Interviewer: The starting design is a 63-residue minibinder: MTIKEMKELLKEKMLKFFMYVDGNSFSDEDFDNMTKDDMKLIAEMFSEYDPEFYYYMMEKLSQ

Its target is a cytochrome c domain-containing protein from Burkholderiaceae: MTRTTAIGLVLVAVTSLVRAQNACEPASLGCAIFNGQHPMTAHLRDDDRALPSWTTRCVNCHAGTSTAAPFAPPLTRDSLLGATRRRGGPISHYDATAFCRAVKDGIDPAGVLLRKSMPRYRITDAECAALWAFVVRP

Backbone model:
């Protein structure tokens, strides 16, 4: 609730700790998936047990903040569409099909296995297409 | 080592390496509600990056 007026100056900003939920403007299924408003079931490589859902939000690891180690690269248009050497394998780039294979099966565009720390997601084709559209948005 | 202490070690590892967002990645309630099975799964996420931490946690969680 927010709006009241005039002065509300300061209070509003705040509305923002709470605004993390509104990071998706305009709303989209891909944004909701990335930010965890649309929860996803996932599991570690070679394991059928579901991870706790709060551990599988894309934004937890892919928020664009540089990490001390390169195990959670930014999921951006340039990083995905660019042809670059990935994970010690050959030069490769993502497209929608390769991205969804990586999210579902943990296999990168060149056939290299993603680390176990990147969960494998139970995601429908429609959900994955929406996620792809979100991560490659200009 | 108590379950609470194991949860704190796991939380520290997670915040350092895999799961962070400026300001908030996980709640204290998320960590407080972890079961032993949850903790084993989360520890396994680190098995390739820090196998000694993984084996340590698995040993302690088996006791």
């Amino acid at each position: 609730m927010t709006r009241t007026t005039a002065i509300g100056l300061v209070l509003v900003a705040v509305t923002s700790l709470v605004r993390a939920q509104n990071a998706c403007e305009p709303a989209s299924l891909g944004c909701a998936i990335f930010n965890g408003q649309h929860p996803m079931t996932a599991h570690l490589r070679d394991d059928d047990r579901a991870l706790p859902s709060w551990t599988t939000r894309c934004v937890n690891c892919h928020a664009g903040t540089s990490t001390a180690a390169p195990f959670a690269p930014p999921l951006t248009r340039d990083s995905l569409l660019g042809a670059t050497r990935r994970r010690g394998g050959p030069i490769s780039h993502y497209d929608a099909t390769a991205f969804c294979r990586a999210v579902k099966d943990g296999i990168d565009p060149a056939g290299v296995l993603l680390r176990k720390s990147m969960p494998r997601y139970r995601i429908t084709d429609a959900e994955c297409a929406a996620l792809w559209a979100f991560v490659v948005r200009p | 080592m108590t379950i609470k202490e194991m949860k704190e070690l796991l939380k520290e590892k997670m915040l350092k390496f895999f799961m962070y967002v400026d300001g908030n990645s996980f709640s204290d309630e998320d960590f407080d509600n972890m079961t032993k099975d949850d903790m084993k799964l989360i520890a396994e996420m680190f098995s390739e990056y820090d196998p000694e931490f993984y084996y340590y946690m698995m040993e302690k969680l088996s006791q």

How does the binder sit?

Designer: Binder M14, F26, D30, F31, M34 and I42 surround target W54. The binder's third helix lies along target L44, R49, L51 and P52, while the loop after its first helix reaches target C61, T65 and F71. All structures and outcomes here come from prediction, not measurement. Each variant is compared with the template, the best design so far.

Interviewer: What does F18Y/D30M do?

Designer: Loop residue F18 touches target C61 and F71; D30, in helix 2, touches target W54. Computed binding holds level. Y18 hydrogen-bonds to the target's T55 backbone but leaves F71, possibly an even trade.

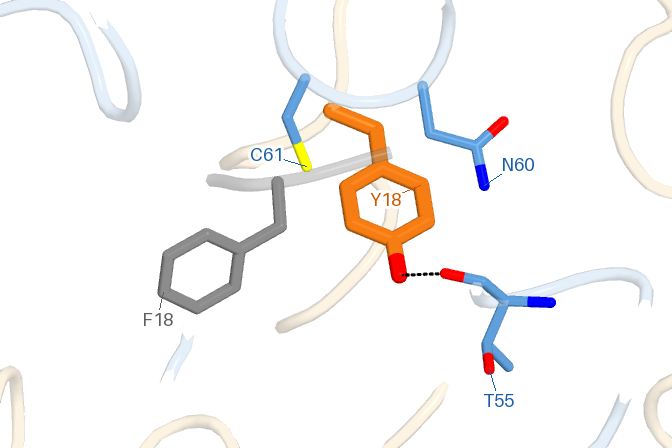
F18Y near target T55, N60 and C61, with the old side chain gray, the new orange and target residues blue. Only one of the repeated predictions is pictured each time, with dashes for its possible hydrogen bonds; the description keeps to bonds found in a majority of the models.

Interviewer: And L41E/M45L, in helix 3?

Designer: L41 rests against target R49, and M45 against target L44 and L51. The variant underperforms badly in silico. E41 approaches target D47, and L45 shifts to target S117. Charge repulsion and lost hydrophobic packing may both contribute.

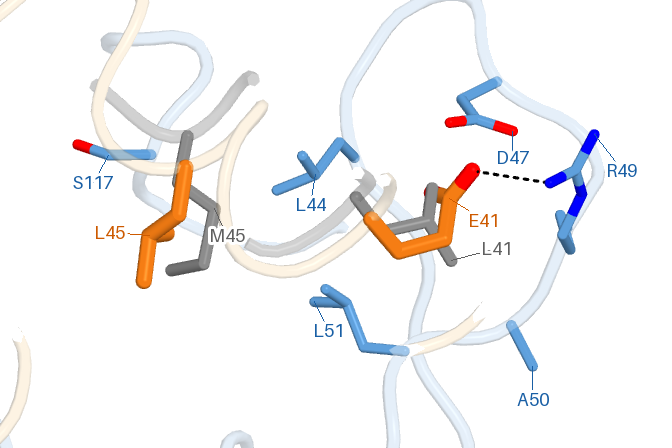
L41E/M45L with target L44, D47, R49, L51 and S117.

Interviewer: What about Y20E/F26S?

Designer: These loop residues touch target T65 and W54, respectively. Computed binding is essentially unchanged. E20 has no lasting partner, while S26 still meets target W54, so neither ring seems essential.

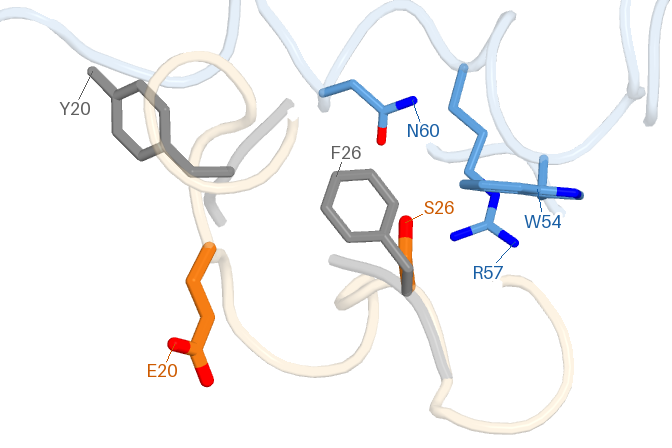
Y20E/F26S with target W54, R57 and N60.

Interviewer: How does F18M/M19R fare?

Designer: F18 contacts target C61 and F71; neighboring M19 grazes target N60. The variant matches the template in silico. M18 keeps target C61 and R19 finds no partner, suggesting position 18 needn't be aromatic.

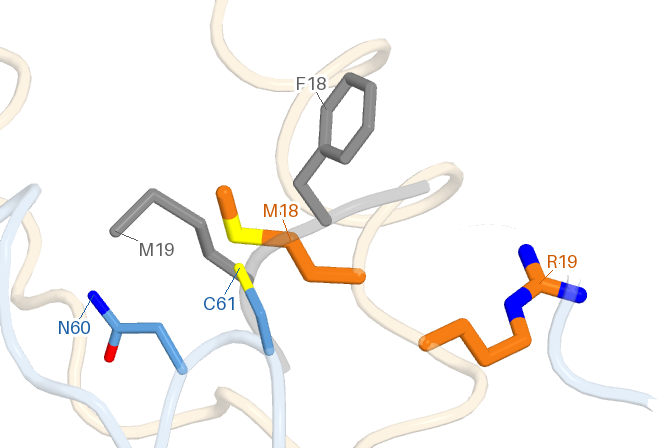
F18M/M19R beside target N60 and C61.

Interviewer: And F18A/M19P, at those same positions?

Designer: Computed binding stays about the same. A18 still reaches target C61, while binder Y20 and F26 pick up target G64 and N60, perhaps compensating for the smaller side chain.

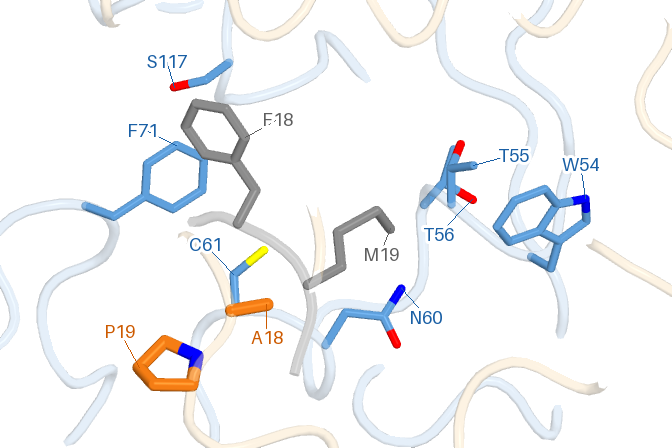
F18A/M19P with target N60, C61 and F71.

Interviewer: What happens with S25Q/D30N?

Designer: Loop residue S25 brushes target R57, and D30 meets target W54. The pair is predicted to boost binding and enters the template. Both contacts persist, and binder F26 gains target N60. A neutral amide may suit the tryptophan's surroundings, but removing that charge in F18Y/D30M brought no gain, so neither substitution earns sole credit.

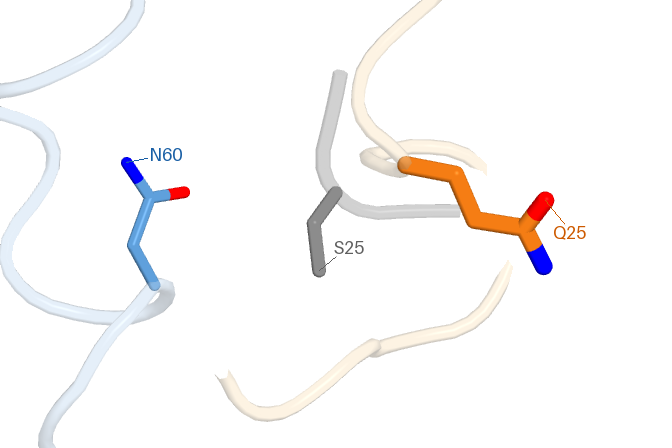
S25Q with target N60.

Interviewer: How about M19P/Y49A?

Designer: M19 now shares a backbone hydrogen bond with target N60 and touches target A63, T65 and S66; loop residue Y49 meets target F71. Computed binding holds steady. Both positions disengage, though binder V21 gains target N60, possibly offsetting the loss.

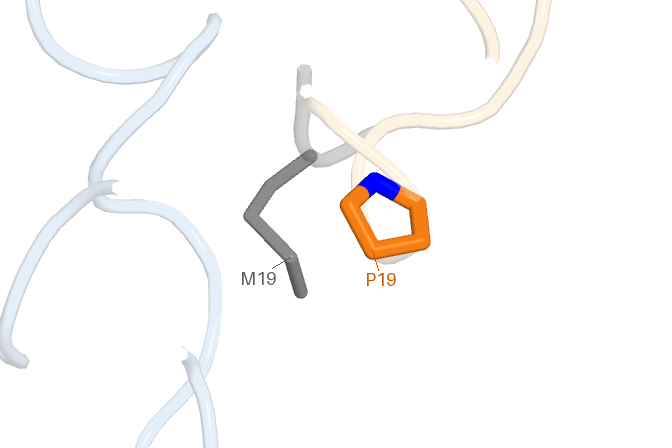
M19P, with no target residue near enough to draw.

Interviewer: And D38W/E48S?

Designer: D38, in helix 3, touches target P52. Loop residue E48 forms a salt bridge with target R45 and a hydrogen bond to the target's K116 backbone. Computed binding goes down sharply, and no reliable arrangement emerges. Losing those polar links could explain it, as could tryptophan's bulk.

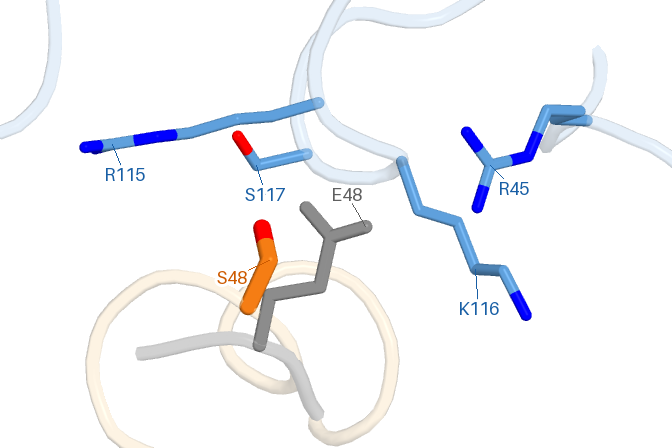
E48S with target R45, R115 and K116.

Interviewer: What does V21L/F46V do?

Designer: Loop residue V21 skims target V59 and A63; F46, in helix 3, has no regular target partner. The variant underperforms in silico. L21 grazes target N60, and binder F18 and M19 lose target N60 and A63. The loop may shift, or valine may support the helix less well.

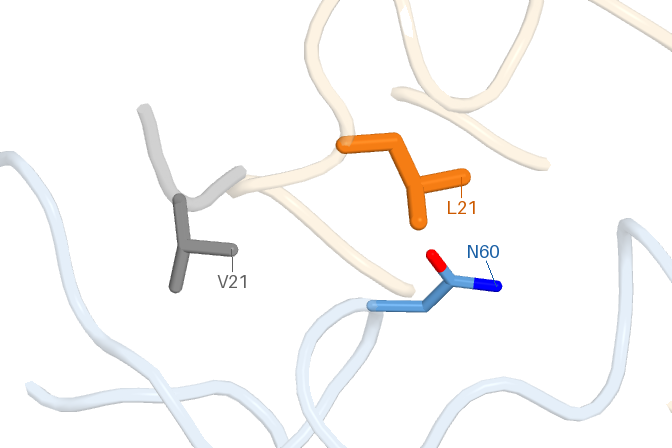
V21L near target N60.

Interviewer: And N30I/L41N?

Designer: N30 lies against target W54, and L41 against target R49. This is predicted to diminish binding greatly. Both contacts survive, and N41 adds a hydrogen bond to the target's A50 backbone, so the contacts don't explain the drop.

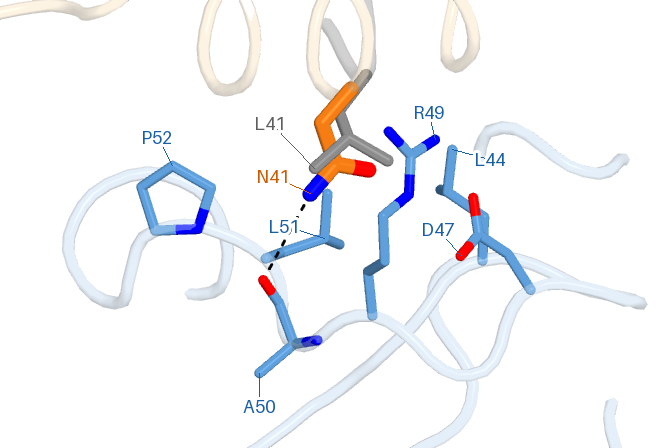
L41N with target R49, A50 and L51.

Interviewer: What about M19P/L41R?

Designer: M19 holds the target's N60 backbone, and L41 meets target R49. Computed binding goes down. Proline cannot donate that hydrogen bond. R41 bonds to the target's R49 and A50 backbones but brings positive charge near that arginine. Since M19P was tolerated earlier, L41R is the likelier cause.

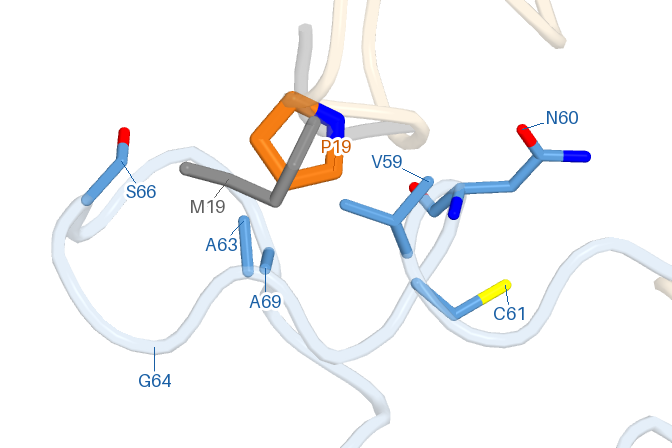
M19P with target N60, C61, A63 and A69.

Interviewer: How does F17L/Y49F compare?

Designer: F17, in helix 1, and Y49 both touch target F71. The variant ties with the template in silico. Both replacements keep that contact, so the tyrosine's hydroxyl appears dispensable.

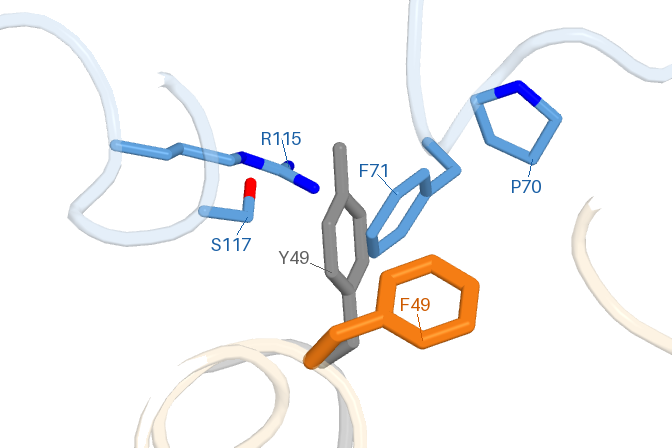
Y49F near target P70, F71 and S117.

Interviewer: And D38L/M45N?

Designer: D38 meets target P52, while M45 covers target L44 and L51. The variant underperforms severely in silico, with no dependable placement on the target. Polar asparagine probably suits those leucines poorly, though losing D38 may also matter.

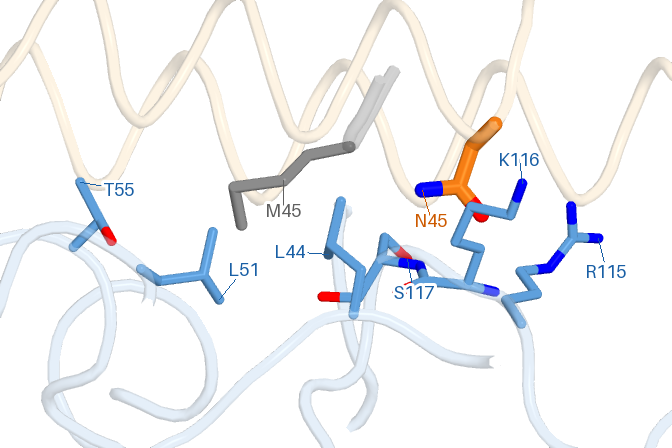
M45N overlaid on the template's pose, near target L44, L51 and T55.

Interviewer: What comes of F18M/Y49N?

Designer: F18 currently touches target N60 and C61, and Y49 target F71. Computed binding hardly moves. These contacts remain, which may explain the tolerance, and N49 hydrogen-bonds to target S117 without evident benefit.

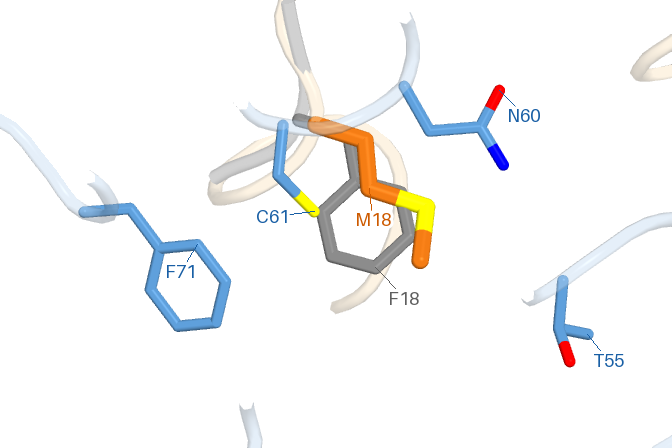
F18M with target N60, C61 and F71.

Interviewer: And F18A/Y49A, replacing the same two rings?

Designer: That is predicted to diminish binding. A18 only skims the target, and A49 loses target F71. Each alanine was tolerated alongside M19P, so perhaps the interface can spare one large side chain but not both.

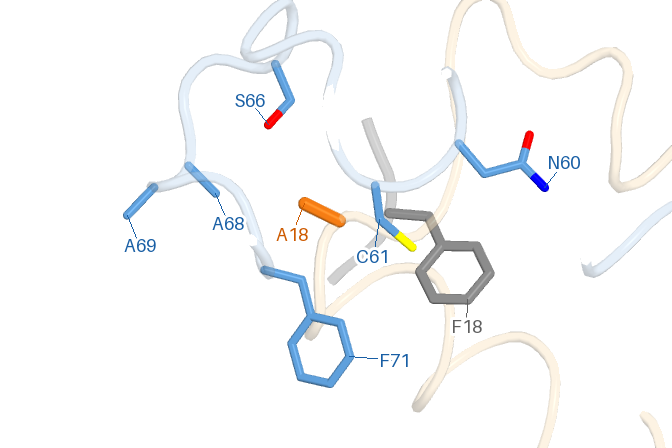
F18A with target N60, C61, S66 and A69.

Interviewer: What does E44G/M45F do?

Designer: In helix 3, E44 touches target L44 and pairs with target K116, but sits near the target's acidic D47. M45 touches target L44 and L51. The variant outperforms the template in silico and replaces it. F45 keeps both leucines and adds target T55, S117 and P119; G44 sheds the repulsion and the salt bridge. The ring plausibly fills this patch better, though either substitution could contribute.

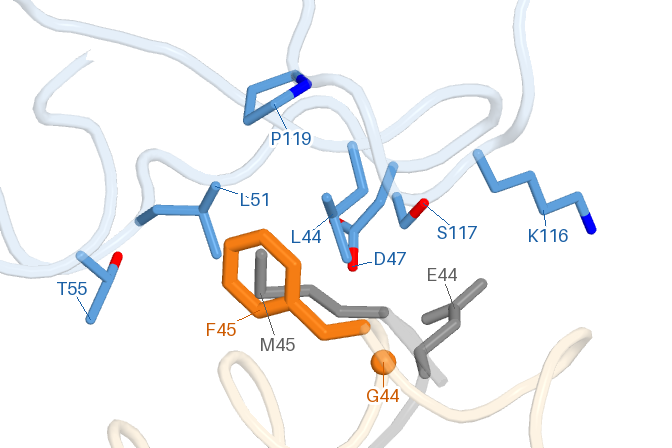
E44G/M45F with target L44, D47, L51, T55, S117 and P119.

Interviewer: How about F17Y/Y49E?

Designer: In this template, F17 just brushes target F71 and S117, and Y49 has no consistent partner. Computed binding stays level. Y17 disengages, while E49 gains a salt bridge to target R115 and a hydrogen bond to target S117. The cost of displacing water may cancel those gains.

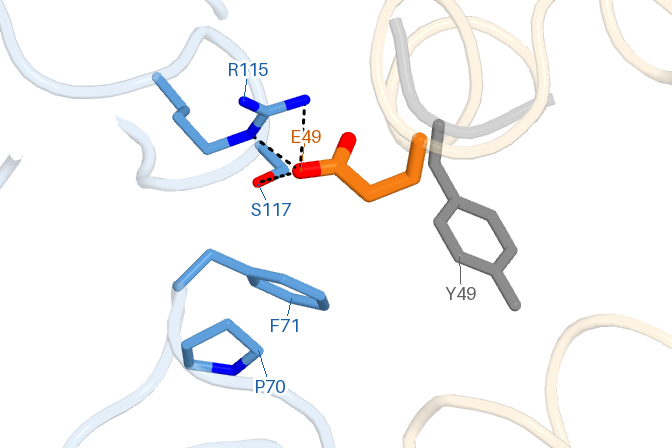
Y49E with target F71, R115 and S117.

Interviewer: And G44S/E48F?

Designer: G44 grazes target L44, while E48 links target R45 and K116. Computed binding goes down steeply. F48 rests on target R115 instead, and binder F45 loses target L44, L51 and T55. The glutamate probably helps position that ring, although serine's effect isn't isolated.

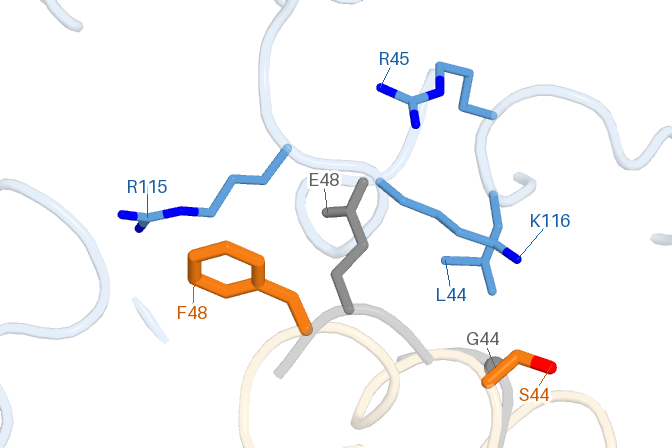
G44S/E48F with target L44, R45, R115 and K116.

Interviewer: What about F17Y/M34L?

Designer: F17 lightly contacts target F71 and S117; loop residue M34 touches target W54. The variant underperforms in silico. Y17 meets target F71 and L34 keeps target W54, but binder I42 loses that tryptophan. Since F17Y was tolerated earlier, branched leucine may fit this cluster less well than flexible methionine.

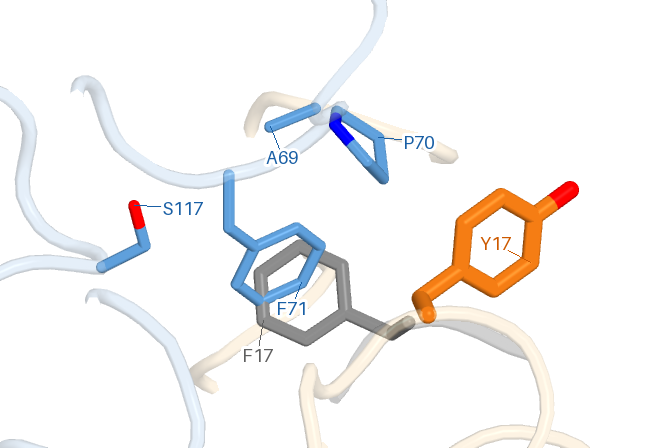
F17Y near target P70, F71 and S117.

Interviewer: Which design is best overall?

Designer: The one carrying S25Q/D30N/E44G/M45F, which far outperforms the start in silico and has a confidently predicted interface: MTIKEMKELLKEKMLKFFMYVDGNQFSDENFDNMTKDDMKLIAGFFSEYDPEFYYYMMEKLSQ

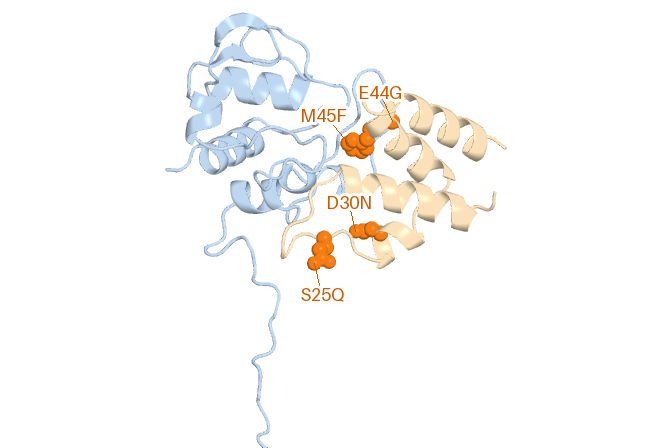
The final complex, with the target pale blue, the binder pale orange and side chains changed from the start as orange spheres.

Interviewer: So what does this target want from a binder?

Designer: The predictions favor a hydrophobic cradle for target W54, built from binder M14, F31, M34 and I42, with N30 alongside and Q25 in the preceding loop. They favor aromatic F45, accompanied by G44, against target L44, L51 and P119, and acidic E48 reaching target R45 and K116.

They also favor keeping binder L41 and D38. Every variant with a charged or polar residue at 41, or a hydrophobic one at 38, loses computed binding, though each carries another substitution. Binder positions 17 to 20 and 49 are more forgiving, and extra polar bonds there bring no predicted gain. The predictions argue against losing the acid at 48, putting leucine or asparagine at 45, or trimming both 18 and 49 to alanine.